Substitutions in a minibinder against UPF0102 protein ACD_51C00075G0001

The target is the bacterial UPF0102 protein ACD_51C00075G0001, and the binder is an 87-residue minibinder.

Target sequence: MTNQGENMARDFLLSKGYEILAMNFRAGQMGEVDIVCRDGDEVVFVEVKMRSGNDFGEPEEAVGLRKLAKIRRVAEIYLSQNRLEKSLWRIDVIAIKNNEIEHITID
Starting binder sequence: RRLLRIFLRALEAGEADAESAEEVIDILENQYRRRAREEDDDDDRRARRRFRARALEAVRKLARGLREDEDSAEFREAREDLRELVQ

Folding the sequences together gives this model.
């Protein structure tokens, strides 16, 4: 199930012209980021969330504080390991509900 | 702002800790570096910079309070500042 949503998100990002750099990047015990991609000069760390009909909140409610903190720590490791420490980066969420995709930047 | 709303929601639910607040600071600093690099030189630039400075100051004070004293006047004032910043 998670892989299906991640494939949908990957295909969506590709259709927007992003370059996929990694899927399911794991930084040991620090955590995992679902998709790492590039949007021009920026490295984008993407969390993919499948939302059900019972989820009534806003899209940003699909990603809580602890998950963002974990993504930030994993992002630091990814950037260091790939010699991208000087790159701009951001965190995005792709929320999927009823096969509808919402792409959100955590700004 | 989404990040600030996520943090405030967690803080008011008792789910924020000092470590998570420090990570929010790092995310904010990166976002603001991104924005400053790409901004047009217009009249609203100064207001956006003031907003960013207020946001960072508020979260830094909250991180201190989460580490040291959540009952302090500083913590309560910073929480109120954050509420104002997110609406």
């Amino acid at each position: 199930m998670t892989n299906q949503g991640e494939n949908m998100a990957r295909d969506f990002l590709l259709s927007k012209g992003y370059e996929i750099l990694a899927m399911n990047f794991r930084a040991g015990q620090m955590g995992e980021v679902d998709i790492v991609c590039r949007d021009g000069d920026e490295v984008v760390f993407v969390e993919v969330k499948m939302r059900s009909g019972n989820d009534f909140g806003e899209p940003e409610e699909a990603v809580g504080l602890r998950k963002l903190a974990k993504i930030r720590r994993v992002a630091e490791i990814y950037l260091s390991q790939n010699r991208l420490e000087k790159s701009l980066w951001r965190i995005d969420v792709i929320a999927i509900k009823n096969n509808e995709i919402e792409h959100i930047t955590i700004d | 702002r989404r990040l600030l709303r996520i943090f405030l929601r967690a803080l008011e639910a008792g789910e924020a800790d000092a470590e998570s607040a420090e990570e929010v600071i790092d995310i904010l600093e990166n976002q603001y570096r991104r924005r400053a690099r790409e901004e047009d030189d217009d009249d609203d630039r100064r207001a956006r910079r003031r907003f960013r400075a207020r946001a960072l100051e508020a979260v830094r004070k909250l991180a201190r309070g989460l580490r040291e004293d959540e009952d302090s006047a500083e913590f309560r004032e910073a929480r109120e500042d954050l509420r104002e910043l997110v609406q």

Every structure and every effect on binding described here was computed from structure predictions, not measured.

1. The first step made the double substitution L3I/I6F in the binder's first helix. Predicted affinity fell by a large margin, so the starting design stayed the current lead. Leu3 had packed on target Ile106 and paired backbone to backbone with target Asp107; Ile3 kept the packing but lost the pairing. Ile6 had rested on target Gly64, Leu65 and Leu68, whereas Phe6 touched Glu60 and Leu68. The bulkier aromatic ring probably suited this greasy patch less well, though the two changes were not separated.

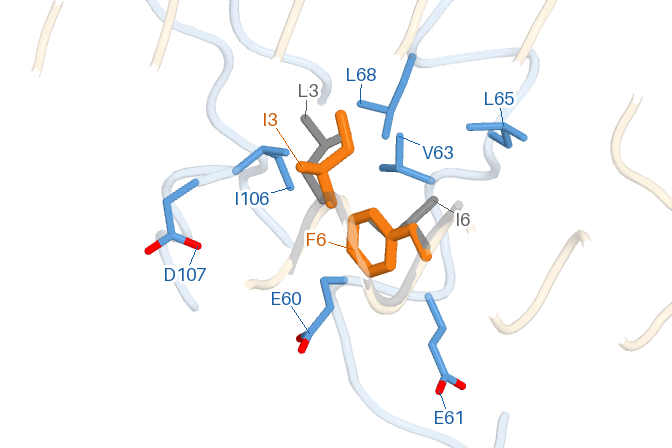
Close-up of L3I/I6F, with the old side chains in gray, the new ones in orange and target residues including Leu65, Leu68, Ile106 and Asp107 in blue. Here and below, any dashes link polar atoms that lie close in one sampled model; the text goes by what most predictions agree on, which may be fewer bonds.

2. Next came N30D, a single substitution in the second helix. Predicted binding was weaker, and the current lead did not change. Asn30 had packed on target Trp89 and hydrogen-bonded to both its side chain and its backbone. Asp30 kept only the side-chain hydrogen bond. The whole binder also shifted, and Arg2 lost its salt bridge with target Asp107. Asparagine and aspartate are close in size, so the likely trouble was the added negative charge and the lost bond to the Trp89 backbone.

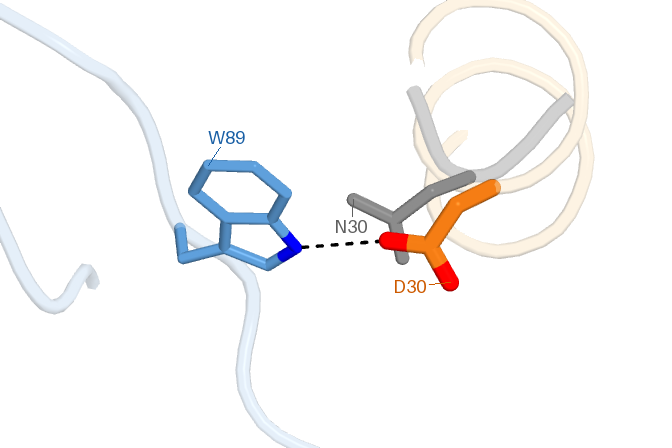
Close-up of N30D at target Trp89, with the old binder laid onto the new pose.

3. The third step combined R2A/I6V in the first helix with N30D/R37K in the second. Predicted affinity dropped steeply, and the variant was set aside. In the current lead, Arg2 formed salt bridges with target Glu60 and Asp107, and Arg37 formed one with target Asp41. The variant's position on the target was not predicted reliably, so its new contacts cannot be read. Alanine cannot form Arg2's salt bridges, which may have contributed, but four changes at once leave the blame undivided.

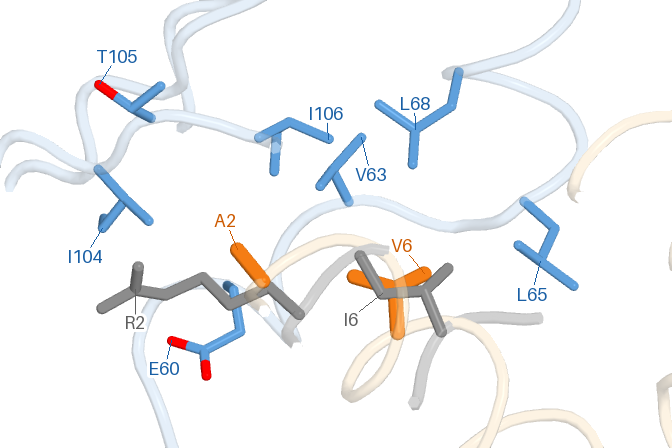
Close-up of R2A and I6V, with target residues including Glu60, Leu65, Leu68 and Ile106.

4. R9Y/R34I put one substitution in each of the two helices. Predicted binding was much weaker, and the current lead stood. Arg9 had formed a salt bridge with target Glu61. Arg34 had formed one with target Glu42 while packing on Glu42, Leu88 and Arg90. No trustworthy arrangement of the new complex emerged. Neither tyrosine nor isoleucine carries a positive charge to offer those glutamates, a plausible reason for the fall, but the step does not say which loss mattered more.

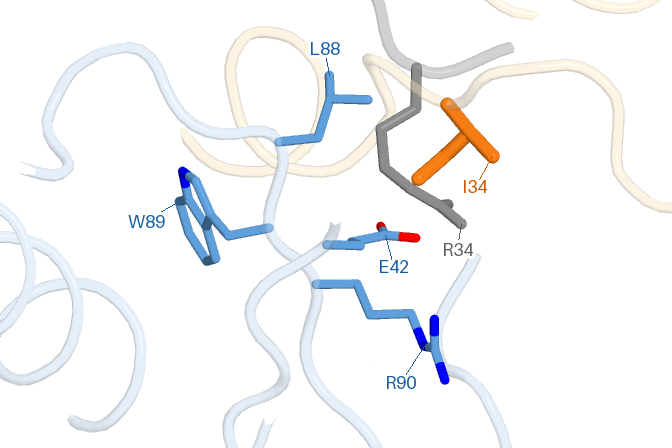
Close-up of R34I, with target Glu42, Leu88, Trp89 and Arg90.

5. This step joined E15D, in the loop between the helices, to E23I/Q31F/R34I in the second helix. Again predicted affinity fell far, and nothing was carried forward. Glu15 had no steady contact with the target. Glu23 had bridged target Arg72 and Arg73, Gln31 had hydrogen-bonded to the backbone of target Ile106, and Arg34 had paired with target Glu42. The model could not settle where the variant sat. Three polar side chains became greasy ones, two of them losing charges that had matched the target's, which probably hurt; their shares are unknown.

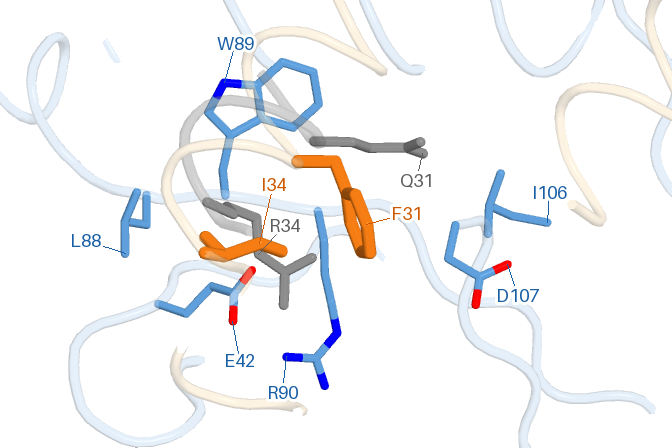
Close-up of Q31F and R34I, with target residues including Glu42, Trp89, Ile106 and Asp107.

6. R1N/R2S/Q31E/R33Y changed the binder's first two residues and two positions in its second helix. Predicted binding weakened, and the current lead was kept. Asn1 gained a hydrogen bond to the backbone of target Asp107, where Arg1 had made only slight contact. Ser2 still hydrogen-bonded to Asp107 but lost Arg2's salt bridges with Glu60 and Asp107. Glu31 placed a negative charge near Asp107, and Tyr33 scarcely met Leu88. Lost charge pairing and new repulsion at Asp107 offer a likely explanation, with no single culprit isolated.

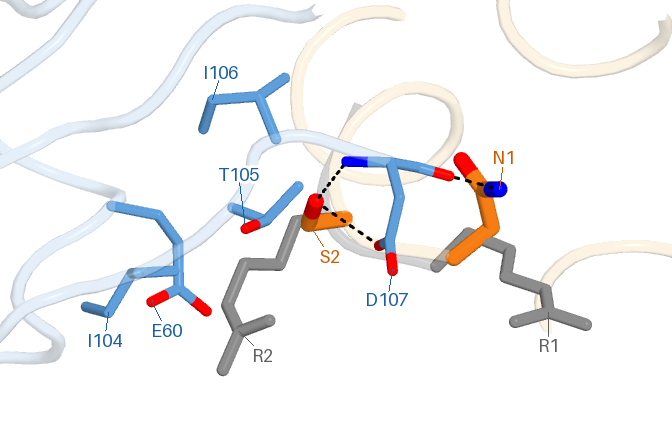
Close-up of R1N and R2S, with target residues including Glu60, Ile104, Ile106 and Asp107.

7. E23S/E38G replaced two acidic residues of the second helix. Predicted affinity was about unchanged, and the substitutions were not adopted. Ser23 still packed on target Ala69 and Arg72 but gave up Glu23's salt bridges with Arg72 and Arg73. Gly38 removed a negative charge that had sat close to target Glu42, and binder Arg35 gained a salt bridge with target Asp107. Lost attraction and relieved repulsion may have cancelled out.

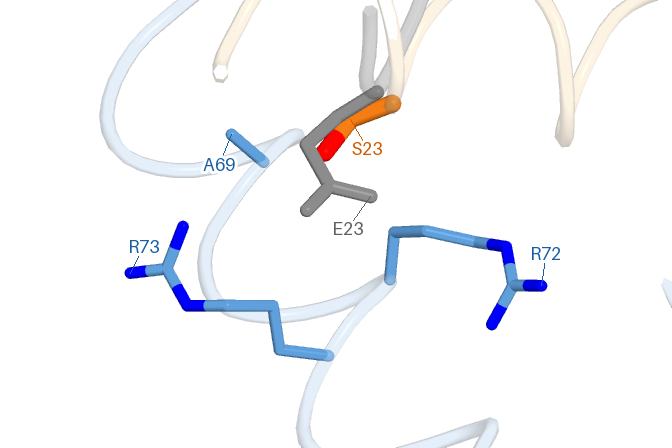
Close-up of E23S, with target Ala69, Arg72 and Arg73.

8. E15Q/N30R paired a loop substitution with one in the second helix. Predicted binding became much weaker, leaving the current lead in place. Residue 15 had not been touching the target, while Asn30 held Trp89 through packing and two hydrogen bonds. The variant's complex was too uncertain to show what replaced them. Arginine is longer and charged, so it may not stand in for asparagine beside Trp89, although E15Q was changed at the same time.

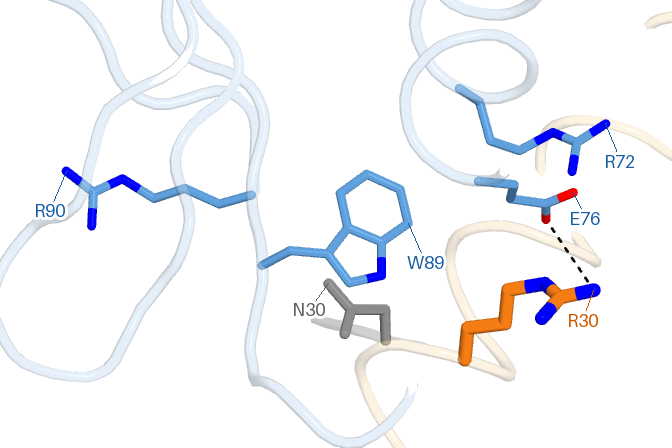
Close-up of N30R, with target Arg72, Glu76, Trp89 and Arg90.

9. R33M was a lone substitution in the second helix. It lowered predicted affinity, and Arg33 was retained. Both the old arginine and the new methionine packed on target Leu88, so the direct contact looked much the same. Elsewhere, Arg9 lost its salt bridge with Glu61, Arg37 lost its own with Asp41, and Arg34 no longer packed on Arg90. Why a change at residue 33 should disturb these binder residues is not clear from the contacts.

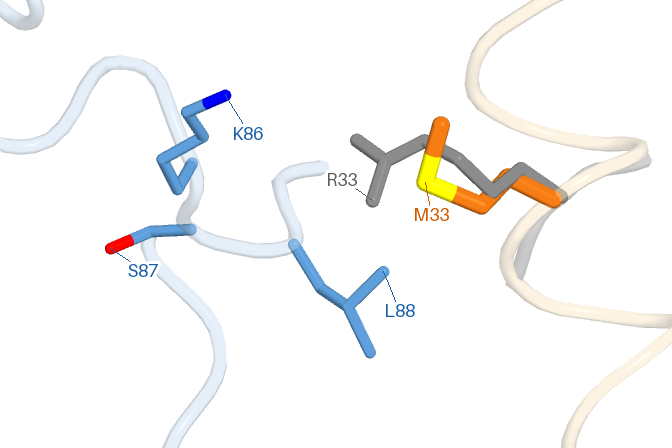
Close-up of R33M, with target Lys86, Ser87 and Leu88.

10. Q31L, also in the second helix, was tested alone. Predicted binding was neither clearly stronger nor clearly weaker, and the current lead continued unchanged. Leu31 still packed on target Asp107 but could not make Gln31's hydrogen bond to the backbone of target Ile106. That bond therefore seems to have added little in the model.

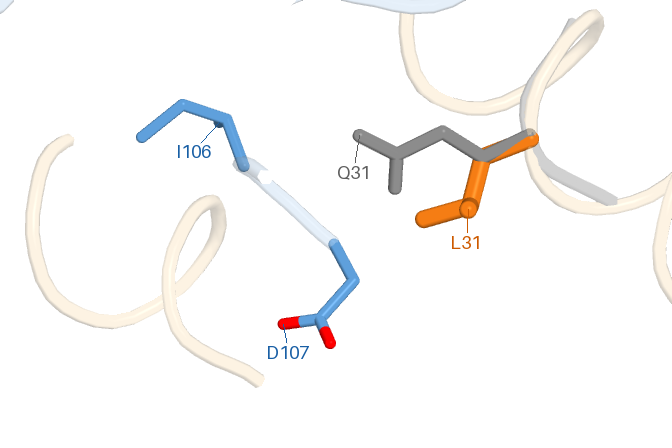
Close-up of Q31L, with target Ile106 and Asp107.

11. R34F tested residue 34 of the second helix by itself. Predicted affinity fell by a large margin, and Arg34 stayed. The arginine had packed on target Glu42, Leu88 and Arg90 and formed a salt bridge with Glu42, despite lying near the like charge of Arg90. With phenylalanine, the binder's placement was no longer dependable. Phenylalanine is large enough to pack but has no charge for Glu42, so the charge pairing was probably important.

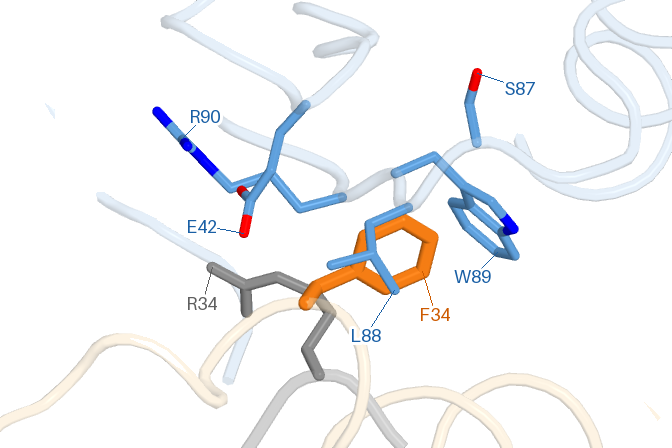
Close-up of R34F, with the variant laid onto the earlier design's pose and target residues including Glu42, Leu88 and Arg90.

12. S20W/V24W placed two tryptophans on the second helix. Predicted binding was far weaker, and the current lead remained. Ser20 had packed on target Leu65, and Val24 had only grazed it. The model found no convincing position for the variant. Two much larger side chains beside a modest contact may simply have been too bulky, but neither was tried alone.

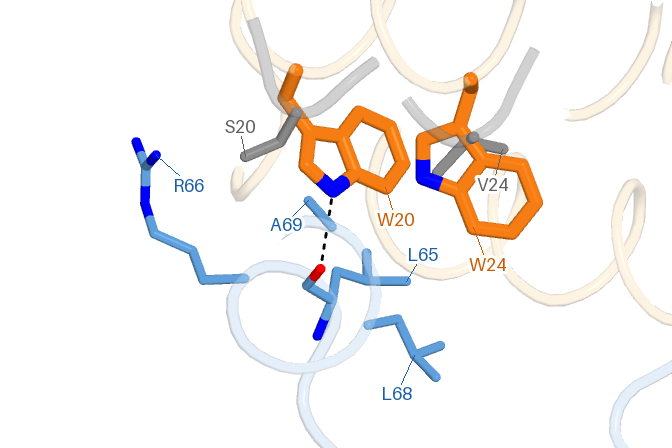
Close-up of S20W and V24W, with target Leu65, Arg66, Leu68 and Ala69.

13. R33H returned to residue 33 with a single substitution. Predicted affinity held about level, and the variant was not taken up. His33 made much less contact with target Leu88 than Arg33 had. Arg34 stopped packing on target Arg90, and Arg37 lost its salt bridge with target Asp41. These losses carried no clear predicted cost, which suggests that Arg33's packing was dispensable.

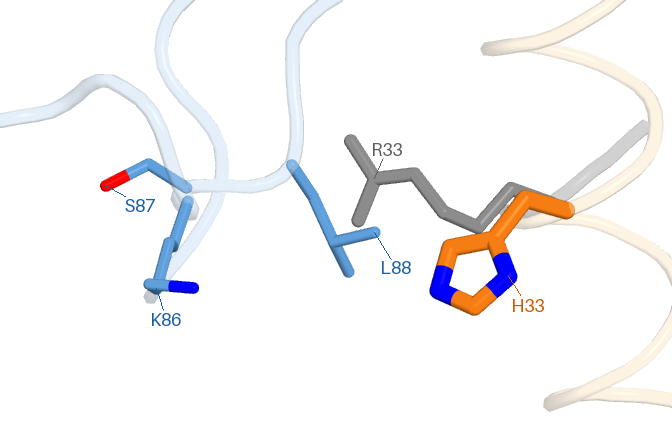
Close-up of R33H, with target Lys86, Ser87 and Leu88.

14. N30L put a greasy side chain at residue 30. Predicted affinity dropped sharply, so asparagine was kept. Leu30 still packed on target Trp89 but lost both hydrogen bonds, to its side chain and to its backbone. Arg34's packing on Arg90 and Arg37's salt bridge with Asp41 disappeared too. Leucine's side chain cannot hydrogen-bond, so packing alone was probably not enough here.

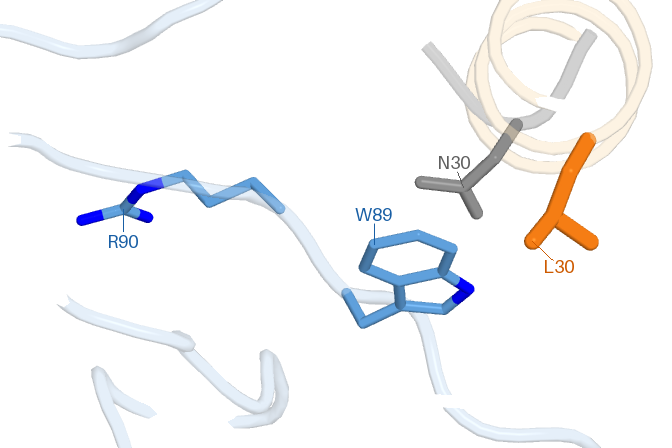
Close-up of N30L, with target Trp89 and Arg90.

15. S20T/E23D made two small changes on the second helix. Predicted binding was stronger, and the pair became the current lead. Thr20 kept Ser20's packing on target Leu65 and added Ala69. Asp23 preserved the salt bridges with target Arg72 and Arg73 and packed on Arg72 as well as Ala69 and Arg73. Slightly fuller contact with the charges intact may explain the rise, shared between two untested halves.

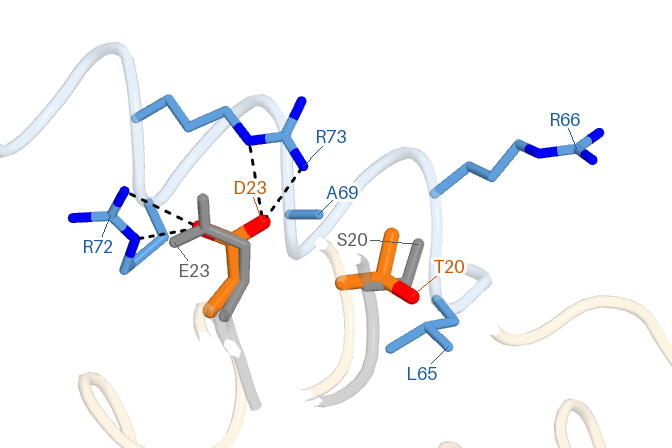
Close-up of S20T and E23D, with target residues including Leu65, Ala69, Arg72 and Arg73.

16. Onto that lead went F7M in the first helix and Q31N/R33A/E38R in the second. Predicted affinity rose again, and all four substitutions were carried forward. Met7 still packed on target Leu65, and Asn31 kept the hydrogen bond to the Ile106 backbone and the packing on Asp107. Ala33 gave up Leu88, and Ile6 no longer packed on Gly64. Arg38 formed salt bridges with target Asp41 and Glu42, where Glu38 had faced Glu42 with a like charge. That reversal is the likeliest source of the gain, though it was not isolated.

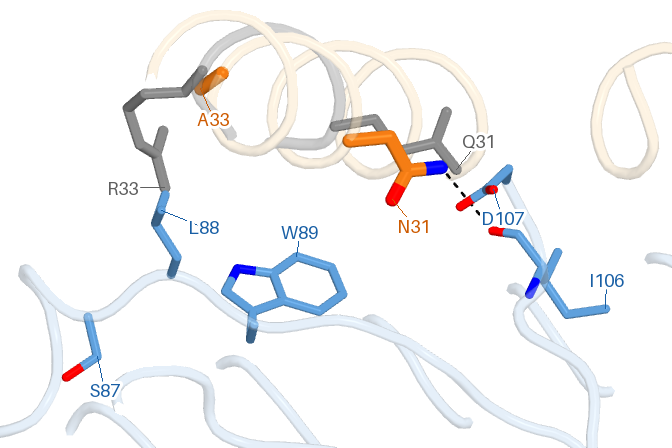
Close-up of Q31N and R33A, with target residues including Leu88, Trp89, Ile106 and Asp107.

17. A16Y changed the loop between the helices. Predicted binding weakened greatly, and Ala16 was retained. The alanine had scarcely met target Leu65, and Tyr16 made no steady contact at all. Val24 gained packing on Leu65, and Ile27 on Leu68, so the interface contacts do not explain so large a fall.

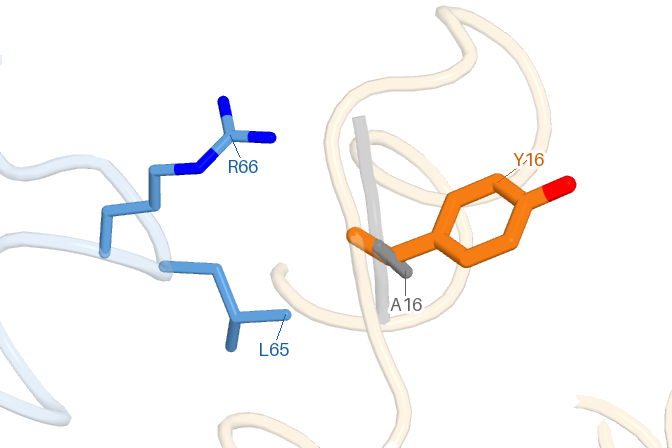
Close-up of A16Y, with target Leu65 and Arg66.

18. L3K/R34V altered both helices. Predicted affinity fell far below that of the current lead, which was left as it was. Leu3 had packed on target Ile106 and paired through its backbone with Asp107, while Arg34 had bridged Glu42. The new complex could not be placed with confidence. Lysine brought charge to a greasy contact and valine removed the charge facing Glu42; either could have hurt.

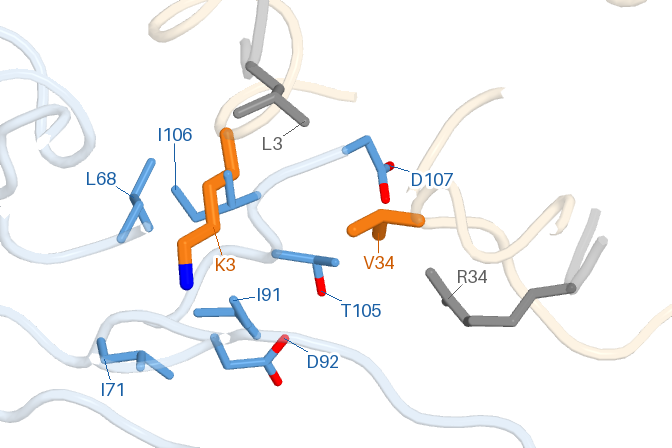
Close-up of L3K and R34V, with the variant laid onto the earlier design's pose and target residues including Leu68, Ile91, Ile106 and Asp107.

19. R1M changed the binder's first residue, in the loop before the first helix. Predicted binding grew stronger, and the substitution joined the current lead. Arg1 had barely reached target Asp107, whereas the backbone of Met1 hydrogen-bonded to both the backbone and the side chain of Asp107. Val24 now packed on Leu65 and Arg35 on Asp107. The extra backbone bonding probably helped, even though a positive charge near Asp107 was lost.

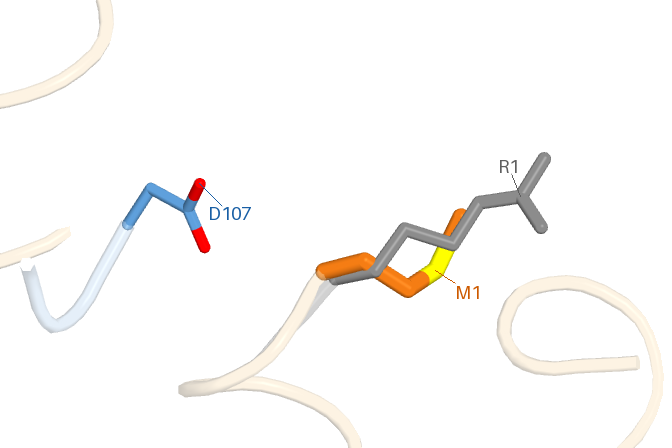
Close-up of R1M, with target Asp107.

The last lead was the best design overall. It carried R1M/F7M/S20T/E23D/Q31N/R33A/E38R, and its predicted affinity was far higher than that of the starting design.

Final binder sequence: MRLLRIMLRALEAGEADAETAEDVIDILENNYARRARREDDDDDRRARRRFRARALEAVRKLARGLREDEDSAEFREAREDLRELVQ

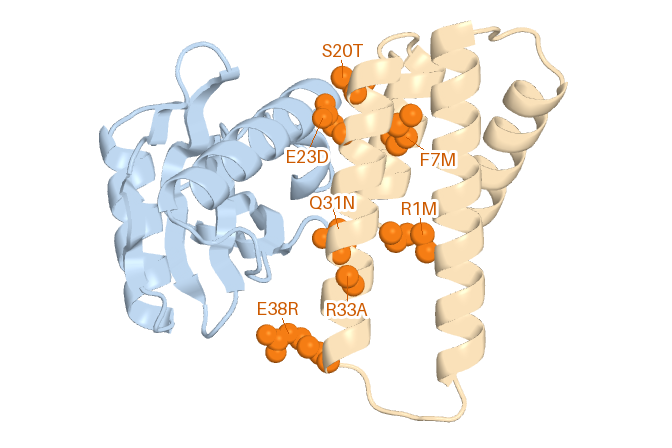
The whole final complex, with the target in pale blue, the binder in pale orange and the side chains that differ from the start as orange spheres.

What this target wants from a binder, as far as the predictions go, is matched charge around a small greasy center. The clearest requirements lie on the second helix. Residue 34 should be arginine, facing target Glu42: phenylalanine alone was predicted to be far worse, and isoleucine and valine failed in combinations. Residue 30 should be asparagine, which both packs on and hydrogen-bonds to Trp89. Aspartate and leucine each lowered predicted affinity alone, and arginine did so alongside another change.

Other preferences are less certain because edits came together. An acidic residue at 23 suits target Arg72 and Arg73, with aspartate in a favored pair, yet serine arrived in a neutral one. Arginine at 38 suits Asp41 and Glu42. Threonine at 20 appeared in a gain, two tryptophans at 20 and 24 in a large loss. On the first helix, the predictions favor keeping Arg2 near Glu60 and Asp107, and leucine at 3 and isoleucine at 6 against the greasy surface, though none of these was tested alone. Methionine at 7 was accepted within a favorable group.

Residue 1 favored methionine, whose backbone bonds to Asp107. Residue 31 tolerated leucine and, within a favorable group, asparagine; glutamate beside Asp107 came with a loss. Residue 33 appears to need no target contact: histidine was neutral and alanine joined a gain, but methionine was worse. The predictions advise against removing the arginine that faces Glu42, trading Asn30 for a purely greasy side chain, crowding Leu65 with tryptophans, or putting tyrosine at loop residue 16, where the reason remains unexplained.